# Editing an antibody against a Herpetosiphon AAA domain protein

The surface this antibody Fv covers is a strand and its neighboring loops and helices, where charged side chains mix with aromatic and aliphatic ones. It belongs to a NadR/Ttd14 AAA domain-containing protein from Herpetosiphon. All structures and binding changes here come from a model's assessment of each variant's interface, not from experiment.

Target sequence: MSDQAETVVIVGPCAAGKTTLRQGLETHGIQARVIAQEHSGIRGLWRKHQANYVIYLDVDLPAVHERGRPTFPAWLHNQQQQRLQEARAAADIYLDTTKHSINDVLRRVLSVISN

Starting design: VH: QVQLVESGGNVVQPGRSLRLSCTASGFTFSDYHMHWVRQAPDKGLEWVAIIYYSGGSTFYADSVKGRFTISRDNSKDTLYLQMNSLRAEDTAVYYCAKDLSGGLIRGIMDVWGQGTTVTVSS VL: DIQMTQSPSTLSASVGDRVTITCRASQSISNKVAWYQQKPGKAPKLLIYKASNLQSGVPSRFSGSGSGTEFTLTISGLQPDDFATYYCQQIRIPSTFGQGTKVEIK

In silico complex, binder last:
Amino acid sequence: MSDQAETVVIVGPCAAGKTTLRQGLETHGIQARVIAQEHSGIRGLWRKHQANYVIYLDVDLPAVHERGRPTFPAWLHNQQQQRLQEARAAADIYLDTTKHSINDVLRRVLSVISN
Amino acid sequence: QVQLVESGGNVVQPGRSLRLSCTASGFTFSDYHMHWVRQAPDKGLEWVAIIYYSGGSTFYADSVKGRFTISRDNSKDTLYLQMNSLRAEDTAVYYCAKDLSGGLIRGIMDVWGQGTTVTVSS
Amino acid sequence: DIQMTQSPSTLSASVGDRVTITCRASQSISNKVAWYQQKPGKAPKLLIYKASNLQSGVPSRFSGSGSGTEFTLTISGLQPDDFATYYCQQIRIPSTFGQGTKVEIK
């Protein structure tokens, strides 16, 4: 199913769990890319890939601090959120990782892609 | 049973404000995006706004952007629409609607309320 | 904004007829379309999502097809309960509806 069924793009702010989701998807044979839109002033960077799904992973600042970035500044988190606004609107799948463990996130994404 | 009940529709003069509420029951409200959709008399449907289930992301139709604010209180299972600077063309039945997939496939509305009527006239 | 152009605006049909309603998107939207039925004085009811998936509880005489810019709702063997107005919706933000198609008794 992996190479023909699904190619996905993953976007979201720092510490949202994007790399972990990519790794989990690849373990299940799904090609996935993490696009660093949160670090780019170039609009629409995620659109440059022909993905079957755009996945947006969200996270709040307290969770960023708990996930090993205890001094991550509010202004930078806000800047990342601003840079990500178009991707968040365009996402086929939106998941707030503040509410869900990474295993829950993977399971939910797989249920959409496999169906 | 999933149910949505709108309230707060009224007759108001242009330039005034009005706040609509939508009370949800029968599902875990905080797991689903929510929408407002309106329908002017004898006209089609017009999407107005969406709020994502975490409450942090909101998006609007151009016709209402800057005047309307969608919000939610997940502790009260309630969706709101604050409507400022009302115009005659805002006259419509306003529906709240539940997003189908809890964020997994966004934009499809599977359950709608009965609607509440807003009339903006001199 | 993506515009949805729905046709026809009105159609007259008899019970038992096969009815076809078309929506055209102003740009490609993949399968990101839903169809709704609305009766006078009532809220819309979801029929079809992702262009061709039948919502639970909707009779199998309803079907949807299409991808890209052209989408079709078909009612095979029209029933008295099916006389209503039908709307297509594209689901990208900002979302937009077609103008509606009223299906009337001939």
């Amino acid at each position: 199913m992996s190479d023909q069924a699904e190619t996905v793009v993953i976007v979201g702010p720092c510490a949202a769990g994007k790399t972990t989701l990519r790794q989990g998807l690849e373990t299940h044979g799904i090609q996935a890319r993490v696009i660093a839109q949160e670090h780019s002033g170039i609009r629409g960077l995620w659109r440059k890939h022909q993905a079957n799904y755009v996945i947006y992973l969200d996270v709040d600042l307290p969770a960023v601090h708990e996930r090993g970035r205890p001094t991550f500044p509010a202004w930078l988190h806000n800047q990342q959120q601003q840079r990500l606004q178009e991707a968040r609107a365009a996402a086929d799948i939106y998941l707030d990782t503040t509410k869900h463990s990474i295993n829950d996130v993977l399971r939910r994404v797989l249920s959409v892609i496999s169906n | 049973q999933v149910q949505l009940v709108e309230s707060g529709g009224n007759v108001v003069q242009p330039g005034r404000s009005l706040r609509l509420s939508c009370t949800a029951s029968g599902f875990t409200f905080s797991d689903y995006h929510m929408h407002w959709v309106r329908q002017a008399p004898d006209k089609g449907l017009e999407w107005v706004a969406i709020i994502y289930y975490s409450g942090g992301s909101t998006f609007y139709a151009d016709s209402v952007k800057g005047r309307f604010t969608i919000s939610r209180d997940n502790s009260k299972d309630t969706l709101y629409l604050q409507m400022n600077s009302l115009r005659a063309e805002d006259t419509a039945v306003y529906y709240c609607a539940k997003d189908l997939s809890g964020g997994l496939i966004r934009g499809i509305m599977d359950v709608w309320g009965q609607g509440t009527t807003v009339t903006v006239s001199s | 904004d993506i515009q949805m152009t729905q046709s026809p605006s009105t159609l007259s049909a008899s019970v038992g007829d096969r009815v076809t309603i078309t929506c055209r998107a102003s740009q490609s939207i993949s399968n990101k379309v839903a169809w709704y039925q609305q009766k006078p004085g009532k809220a819309p009811k979801l029929l079809i999502y992702k262009a061709s998936n039948l919502q639970s509880g909707v009779p199998s005489r309803f079907s949807g097809s299409g991808s890209g810019t052209e989408f079709t709702l078909t009612i095979s063997g029209l029933q008295p309960d099916d006389f209503a107005t039908y709307y297509c919706q594209q689901i990208r933000i900002p979302s937009t509806f077609g103008q509606g198609t009223k299906v009337e008794i001939k």

Numbering is sequential along each chain. Binder residues are marked VH or VL, and unmarked residues belong to the target. Each mutant is made from, and compared with, the parent: the best design so far.

## 1. VH Y52E

What happens when this CDR-H2 tyrosine becomes glutamate?

Result: Predicted affinity decreases sharply, and the edit is dropped. The tyrosine lies against R88 and Y94 and hydrogen-bonds to the R88 backbone. The mutant has no reliable modelled pose, but a charge that might pair with R88 appears to be a poor substitute for the ring.

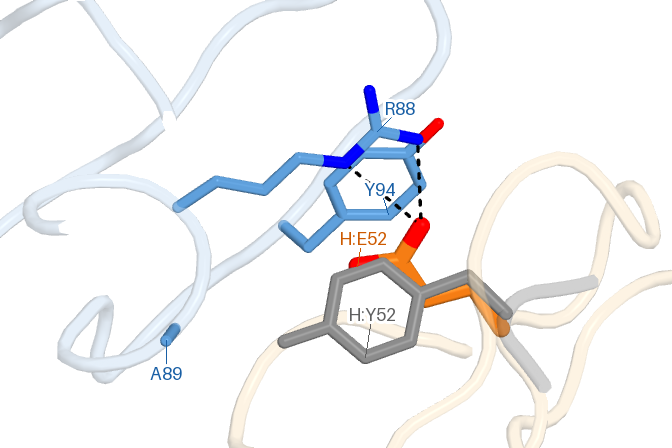
VH Y52E near target R88, A89 and Y94, with the old side chain gray, the new one orange and target residues blue. Here and below, any dashes link polar atoms that lie close in one sampled model; the discussion ignores those that don't recur across predictions.

## 2. VH I108V

How does a slightly smaller side chain fare in CDR-H3?

Result: The mutant is predicted to bind more tightly and becomes the parent. Neither residue makes steady target contact, so the effect is probably indirect, through loop shape. The VH G102 backbone gains a hydrogen bond to R108, VH I105 meets D92, and VL K32 bonds to the N52 backbone. VH G103 loses its backbone bond to Y94.

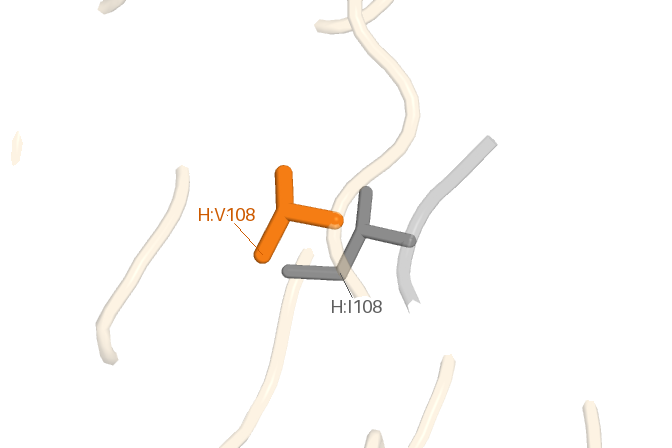
VH I108V, with no target residue close enough to draw.

## 3. VH H33N

Can asparagine replace histidine in CDR-H1?

Result: The edit is strongly disfavored by the calculation and is discarded. Histidine rests against Y94, whereas asparagine makes no lasting target contact. VH Y52 also loses its packing against R88. Despite some new CDR-H3 contacts, the ring beside Y94 seems hard to replace.

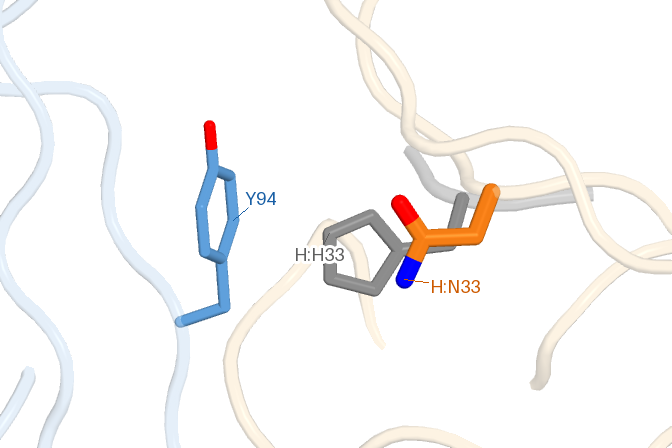
VH H33N beside target Y94.

## 4. VH F59E

What does glutamate do in place of this CDR-H2 phenylalanine?

Result: It is predicted to destabilize the complex greatly, so the parent stays. Phenylalanine covers R88 and A89, and without it the model cannot place the binder with confidence. This helix probably suits a broad nonpolar face better than a carboxylate.

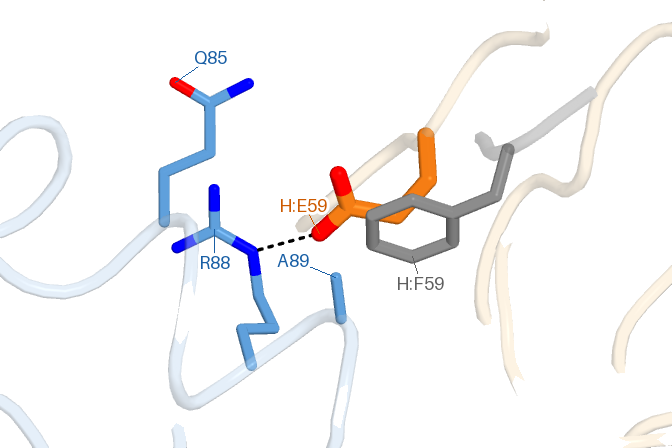
VH F59E near target Q85, R88 and A89.

## 5. VH Y52T/VL K50T

What follows from placing threonine in both CDR-H2 and CDR-L2?

Result: The mutant is predicted to bind far more weakly and is set aside. The edits remove the ring against R88 and Y94 and a lysine that hydrogen-bonds to the V112 backbone. No dependable pose emerges. Losing the ring could be enough, as mutant 1 suggests, but the two effects cannot be separated.

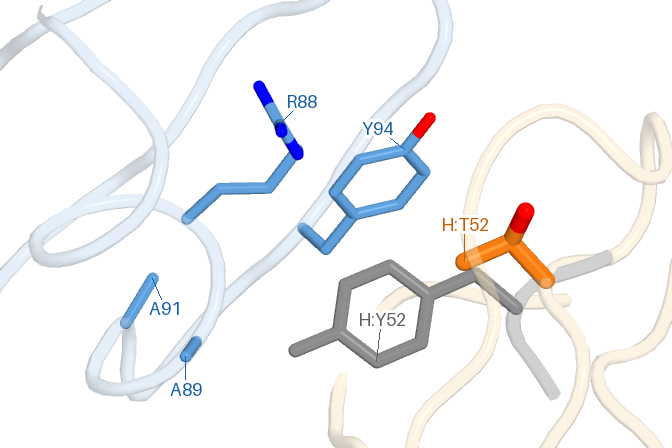
VH Y52T near target R88, A89, A91 and Y94.

## 6. VH Y53R

Can arginine stand in for the adjacent CDR-H2 tyrosine?

Result: Predicted affinity decreases steeply, and the tyrosine stays. It fits against Y94, D96 and K99 and hydrogen-bonds to the D96 backbone. The mutant's binding mode is uncertain, but arginine may lose that fit while bringing positive charge close to K99.

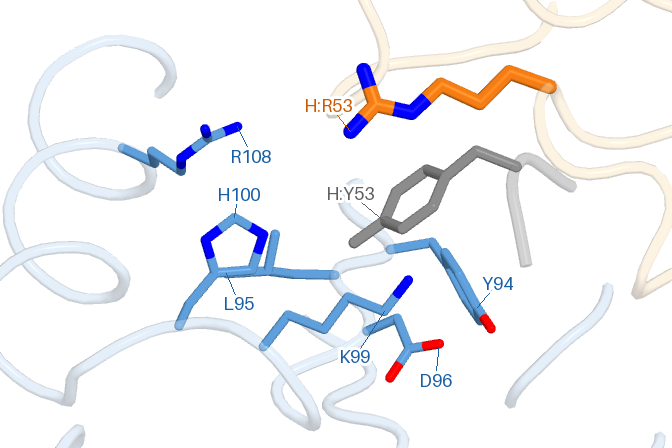
VH Y53R among target Y94, L95, D96, K99, H100 and R108.

## 7. VH G55R

What happens when a CDR-H2 glycine gains a long, charged side chain?

Result: The edit is predicted to stabilize the complex and is carried forward. Glycine has no steady contact, while arginine reaches D58, V59, D60 and D96 and forms a salt bridge with D58. Next door, VH S54 gains hydrogen bonds to D96 and Y94. Covering this acidic patch plausibly explains the gain.

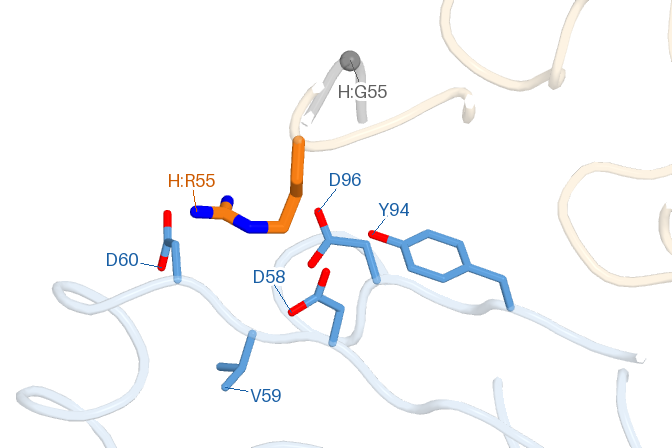
VH G55R near target D58, V59, D60, Y94 and D96.

## 8. VH R106V

How does valine compare with this CDR-H3 arginine?

Result: The mutant is predicted to bind more weakly, and the parent is unchanged. Valine keeps the backbone hydrogen bond with D92 and nestles against D92 and I93, but gives up arginine's bond to the A91 backbone. VL R92 gains a salt bridge with D92, while VL I93 leaves A89. In this parent, the losses apparently outweigh the gains.

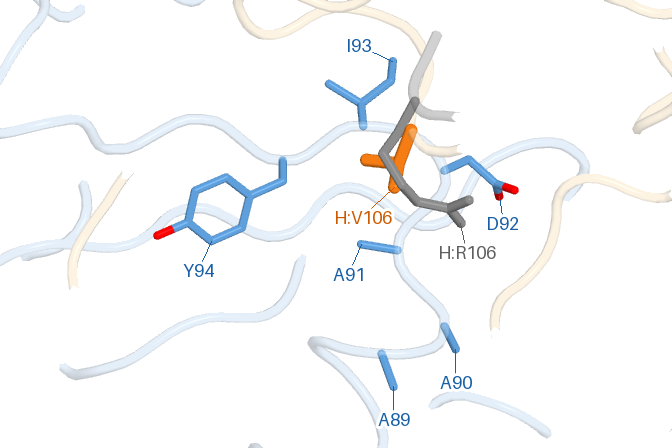
VH R106V beside target residues A89 through Y94.

## 9. VH L104E

What does an acid do at this CDR-H3 position?

Result: Predicted affinity is about the same, and the edit is not kept. Leucine only grazes S111 and V112. Glutamate contacts R108 and V112 and forms a salt bridge with R108, but VH I105 loses contact with D92. That loss, or the cost of stripping water from the charges, may offset the new pairing.

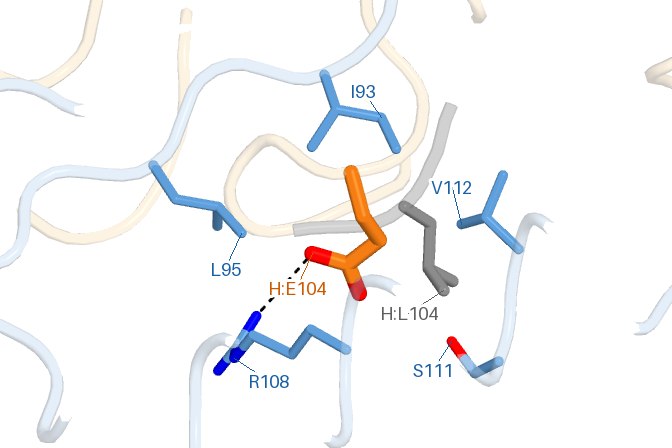
VH L104E near target I93, L95, R108, S111 and V112.

## 10. VH R106P

How does proline fare at this CDR-H3 site?

Result: The calculation strongly disfavors it, so it is dropped. Arginine's hydrogen bonds to the A91 and D92 backbones disappear, leaving only glancing contact with A91, D92 and Y94. Proline lacks a backbone NH and restricts the loop, which may explain why it loses the D92 bond that valine keeps.

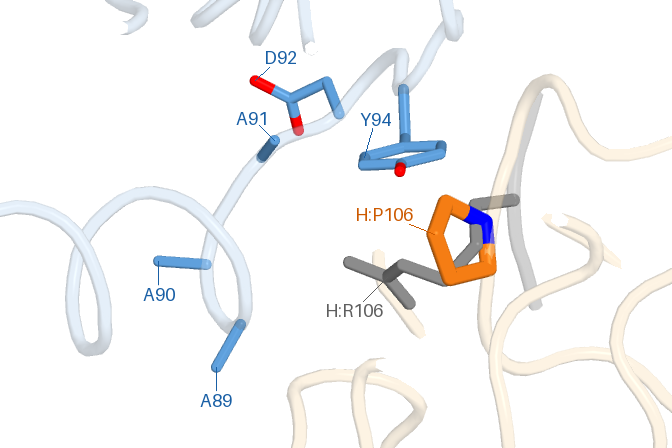
VH R106P near target A89, A90, A91, D92 and Y94.

## 11. VH S30K

What does lysine change at this CDR-H1 site?

Result: The calculation finds essentially no difference, and the parent stays. Serine merely brushes K99 and lysine holds no steady contact, so the position probably contributes little.

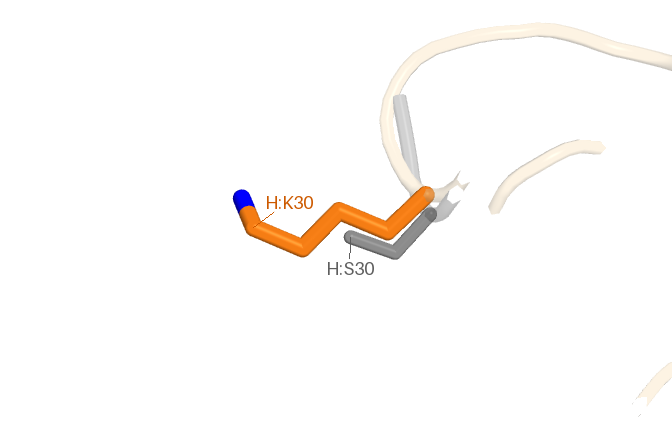
VH S30K, with no target residue near enough to show.

## 12. VH D99G/R106V

What happens when the valine edit is paired with a glycine earlier in CDR-H3?

Result: Predicted affinity increases, and this mutant becomes the parent. VH V106 contacts D92 and I93 as in mutant 8, and VL R92 again pairs with D92. VH G103 regains its backbone bond with Y94, and VH S54 bonds to K99.

Only VH D99G separates this design from mutant 8, so it helps when valine is present, although neither residue at VH 99 makes steady target contact. Glycine may let the loop settle differently, or remove an acid left without its arginine partner.

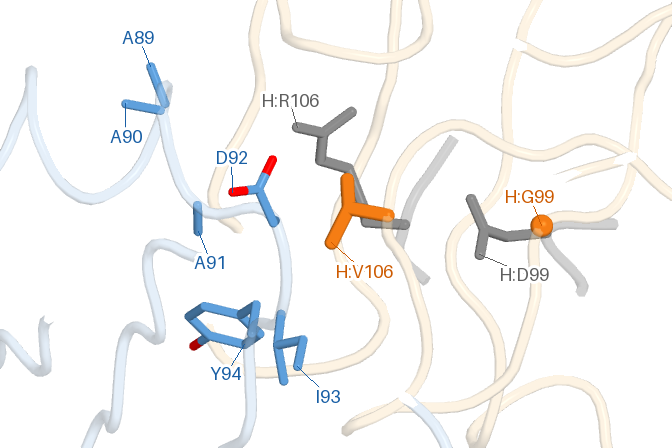
VH D99G/R106V with target residues A89 through Y94.

## 13. VH R55Y/L104A

How does a tyrosine in CDR-H2 combine with an alanine in CDR-H3?

Result: The mutant is predicted to bind about as tightly and is not adopted. Tyrosine gives up the D58 salt bridge but covers the same patch, hydrogen-bonding to D96, T98 and the D60 backbone. Alanine trades leucine's packing against V112 for faint contacts. Positive charge may be optional at VH 55, though the edits could be offsetting each other.

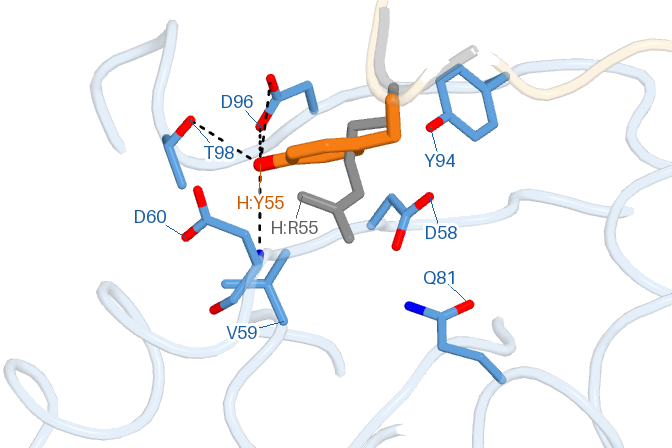
VH R55Y near target D58, V59, D60, Q81, Y94, D96 and T98.

## 14. VH R55G/V106R

What follows from restoring the starting residues at these CDR-H2 and CDR-H3 sites?

Result: The pair is predicted to destabilize the complex severely and is discarded. Glycine abandons D58, D60 and D96. Arginine bonds to the A89 and A91 backbones but loses valine's packing, and the salt bridge from VL R92 to D92 disappears. Either edit could contribute to the decline.

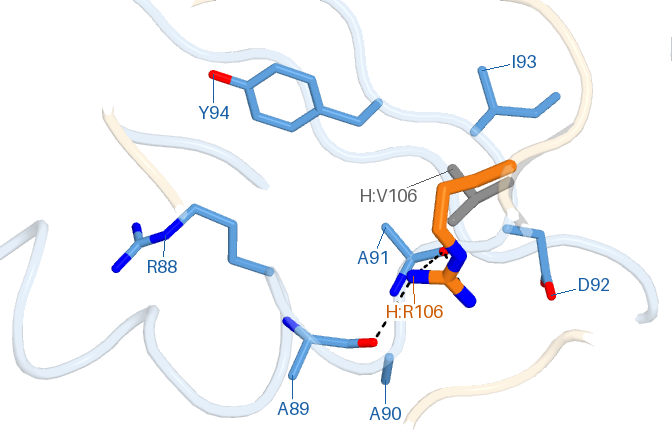
VH V106R beside target residues R88 through Y94.

## 15. VH G102D/V106P

How do aspartate and proline fare together in CDR-H3?

Result: Predicted affinity decreases greatly, and the parent stays. The glycine's backbone bond to R108 is lost, and aspartate only skims R108 and V112. Proline touches Y94 but forfeits the D92 backbone bond, echoing mutant 10. Both edits may distort the loop, and their shares are unresolved.

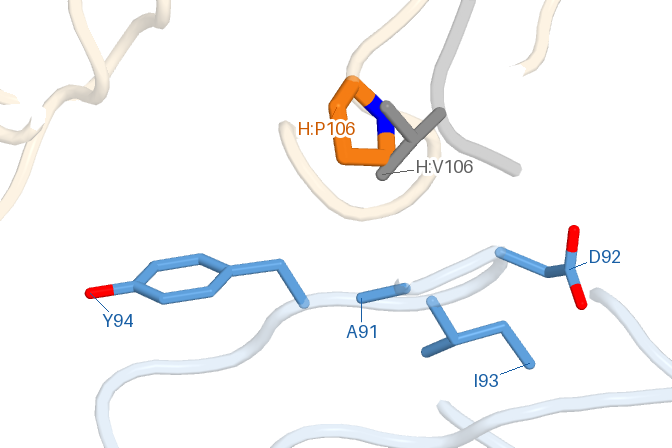
VH V106P near target A91, D92, I93 and Y94.

## What the target wants from a binder

The best design is mutant 12, carrying VH G55R/D99G/R106V/I108V with VL unchanged. It is predicted to bind far more tightly than the start, with a confidently modelled interface.

Final design: VH: QVQLVESGGNVVQPGRSLRLSCTASGFTFSDYHMHWVRQAPDKGLEWVAIIYYSRGSTFYADSVKGRFTISRDNSKDTLYLQMNSLRAEDTAVYYCAKGLSGGLIVGVMDVWGQGTTVTVSS VL: DIQMTQSPSTLSASVGDRVTITCRASQSISNKVAWYQQKPGKAPKLLIYKASNLQSGVPSRFSGSGSGTEFTLTISGLQPDDFATYYCQQIRIPSTFGQGTKVEIK

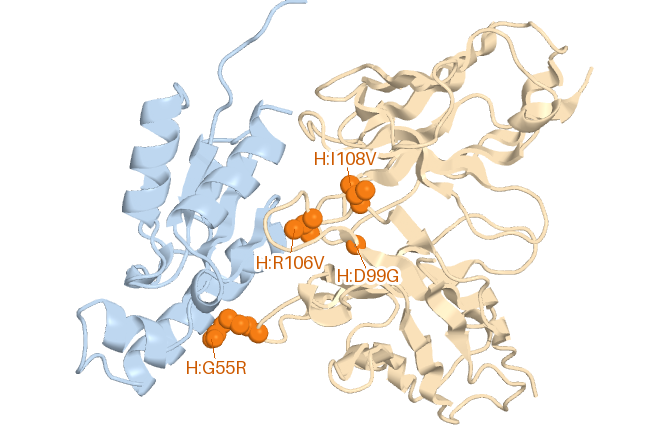
The final complex, with the target pale blue, the binder pale orange and side chains that differ from the start as orange spheres.

The predictions favor rings around Y94 and the R88–A89 helix, supplied by VH H33, Y52, Y53 and F59. They also favor a large, hydrogen-bonding side chain at VH 55 over the acidic D58, D60 and D96. Arginine serves, and tyrosine may too.

In CDR-H3, the favored design bonds through its backbone, from VH G102 to R108, VH G103 to Y94 and VH V106 to D92. Valine at VH 106 is favored when paired with VH G99, and VH V108 seems to help indirectly. VL K32 and VL R92 flank D92, though neither is tested by an edit. VH 30 and VH 104 appear more tolerant.

The calculations argue against swapping the interface rings for charged or small polar residues, and against proline at VH 106. A new salt bridge, as at VH 104, is no guarantee of higher predicted affinity.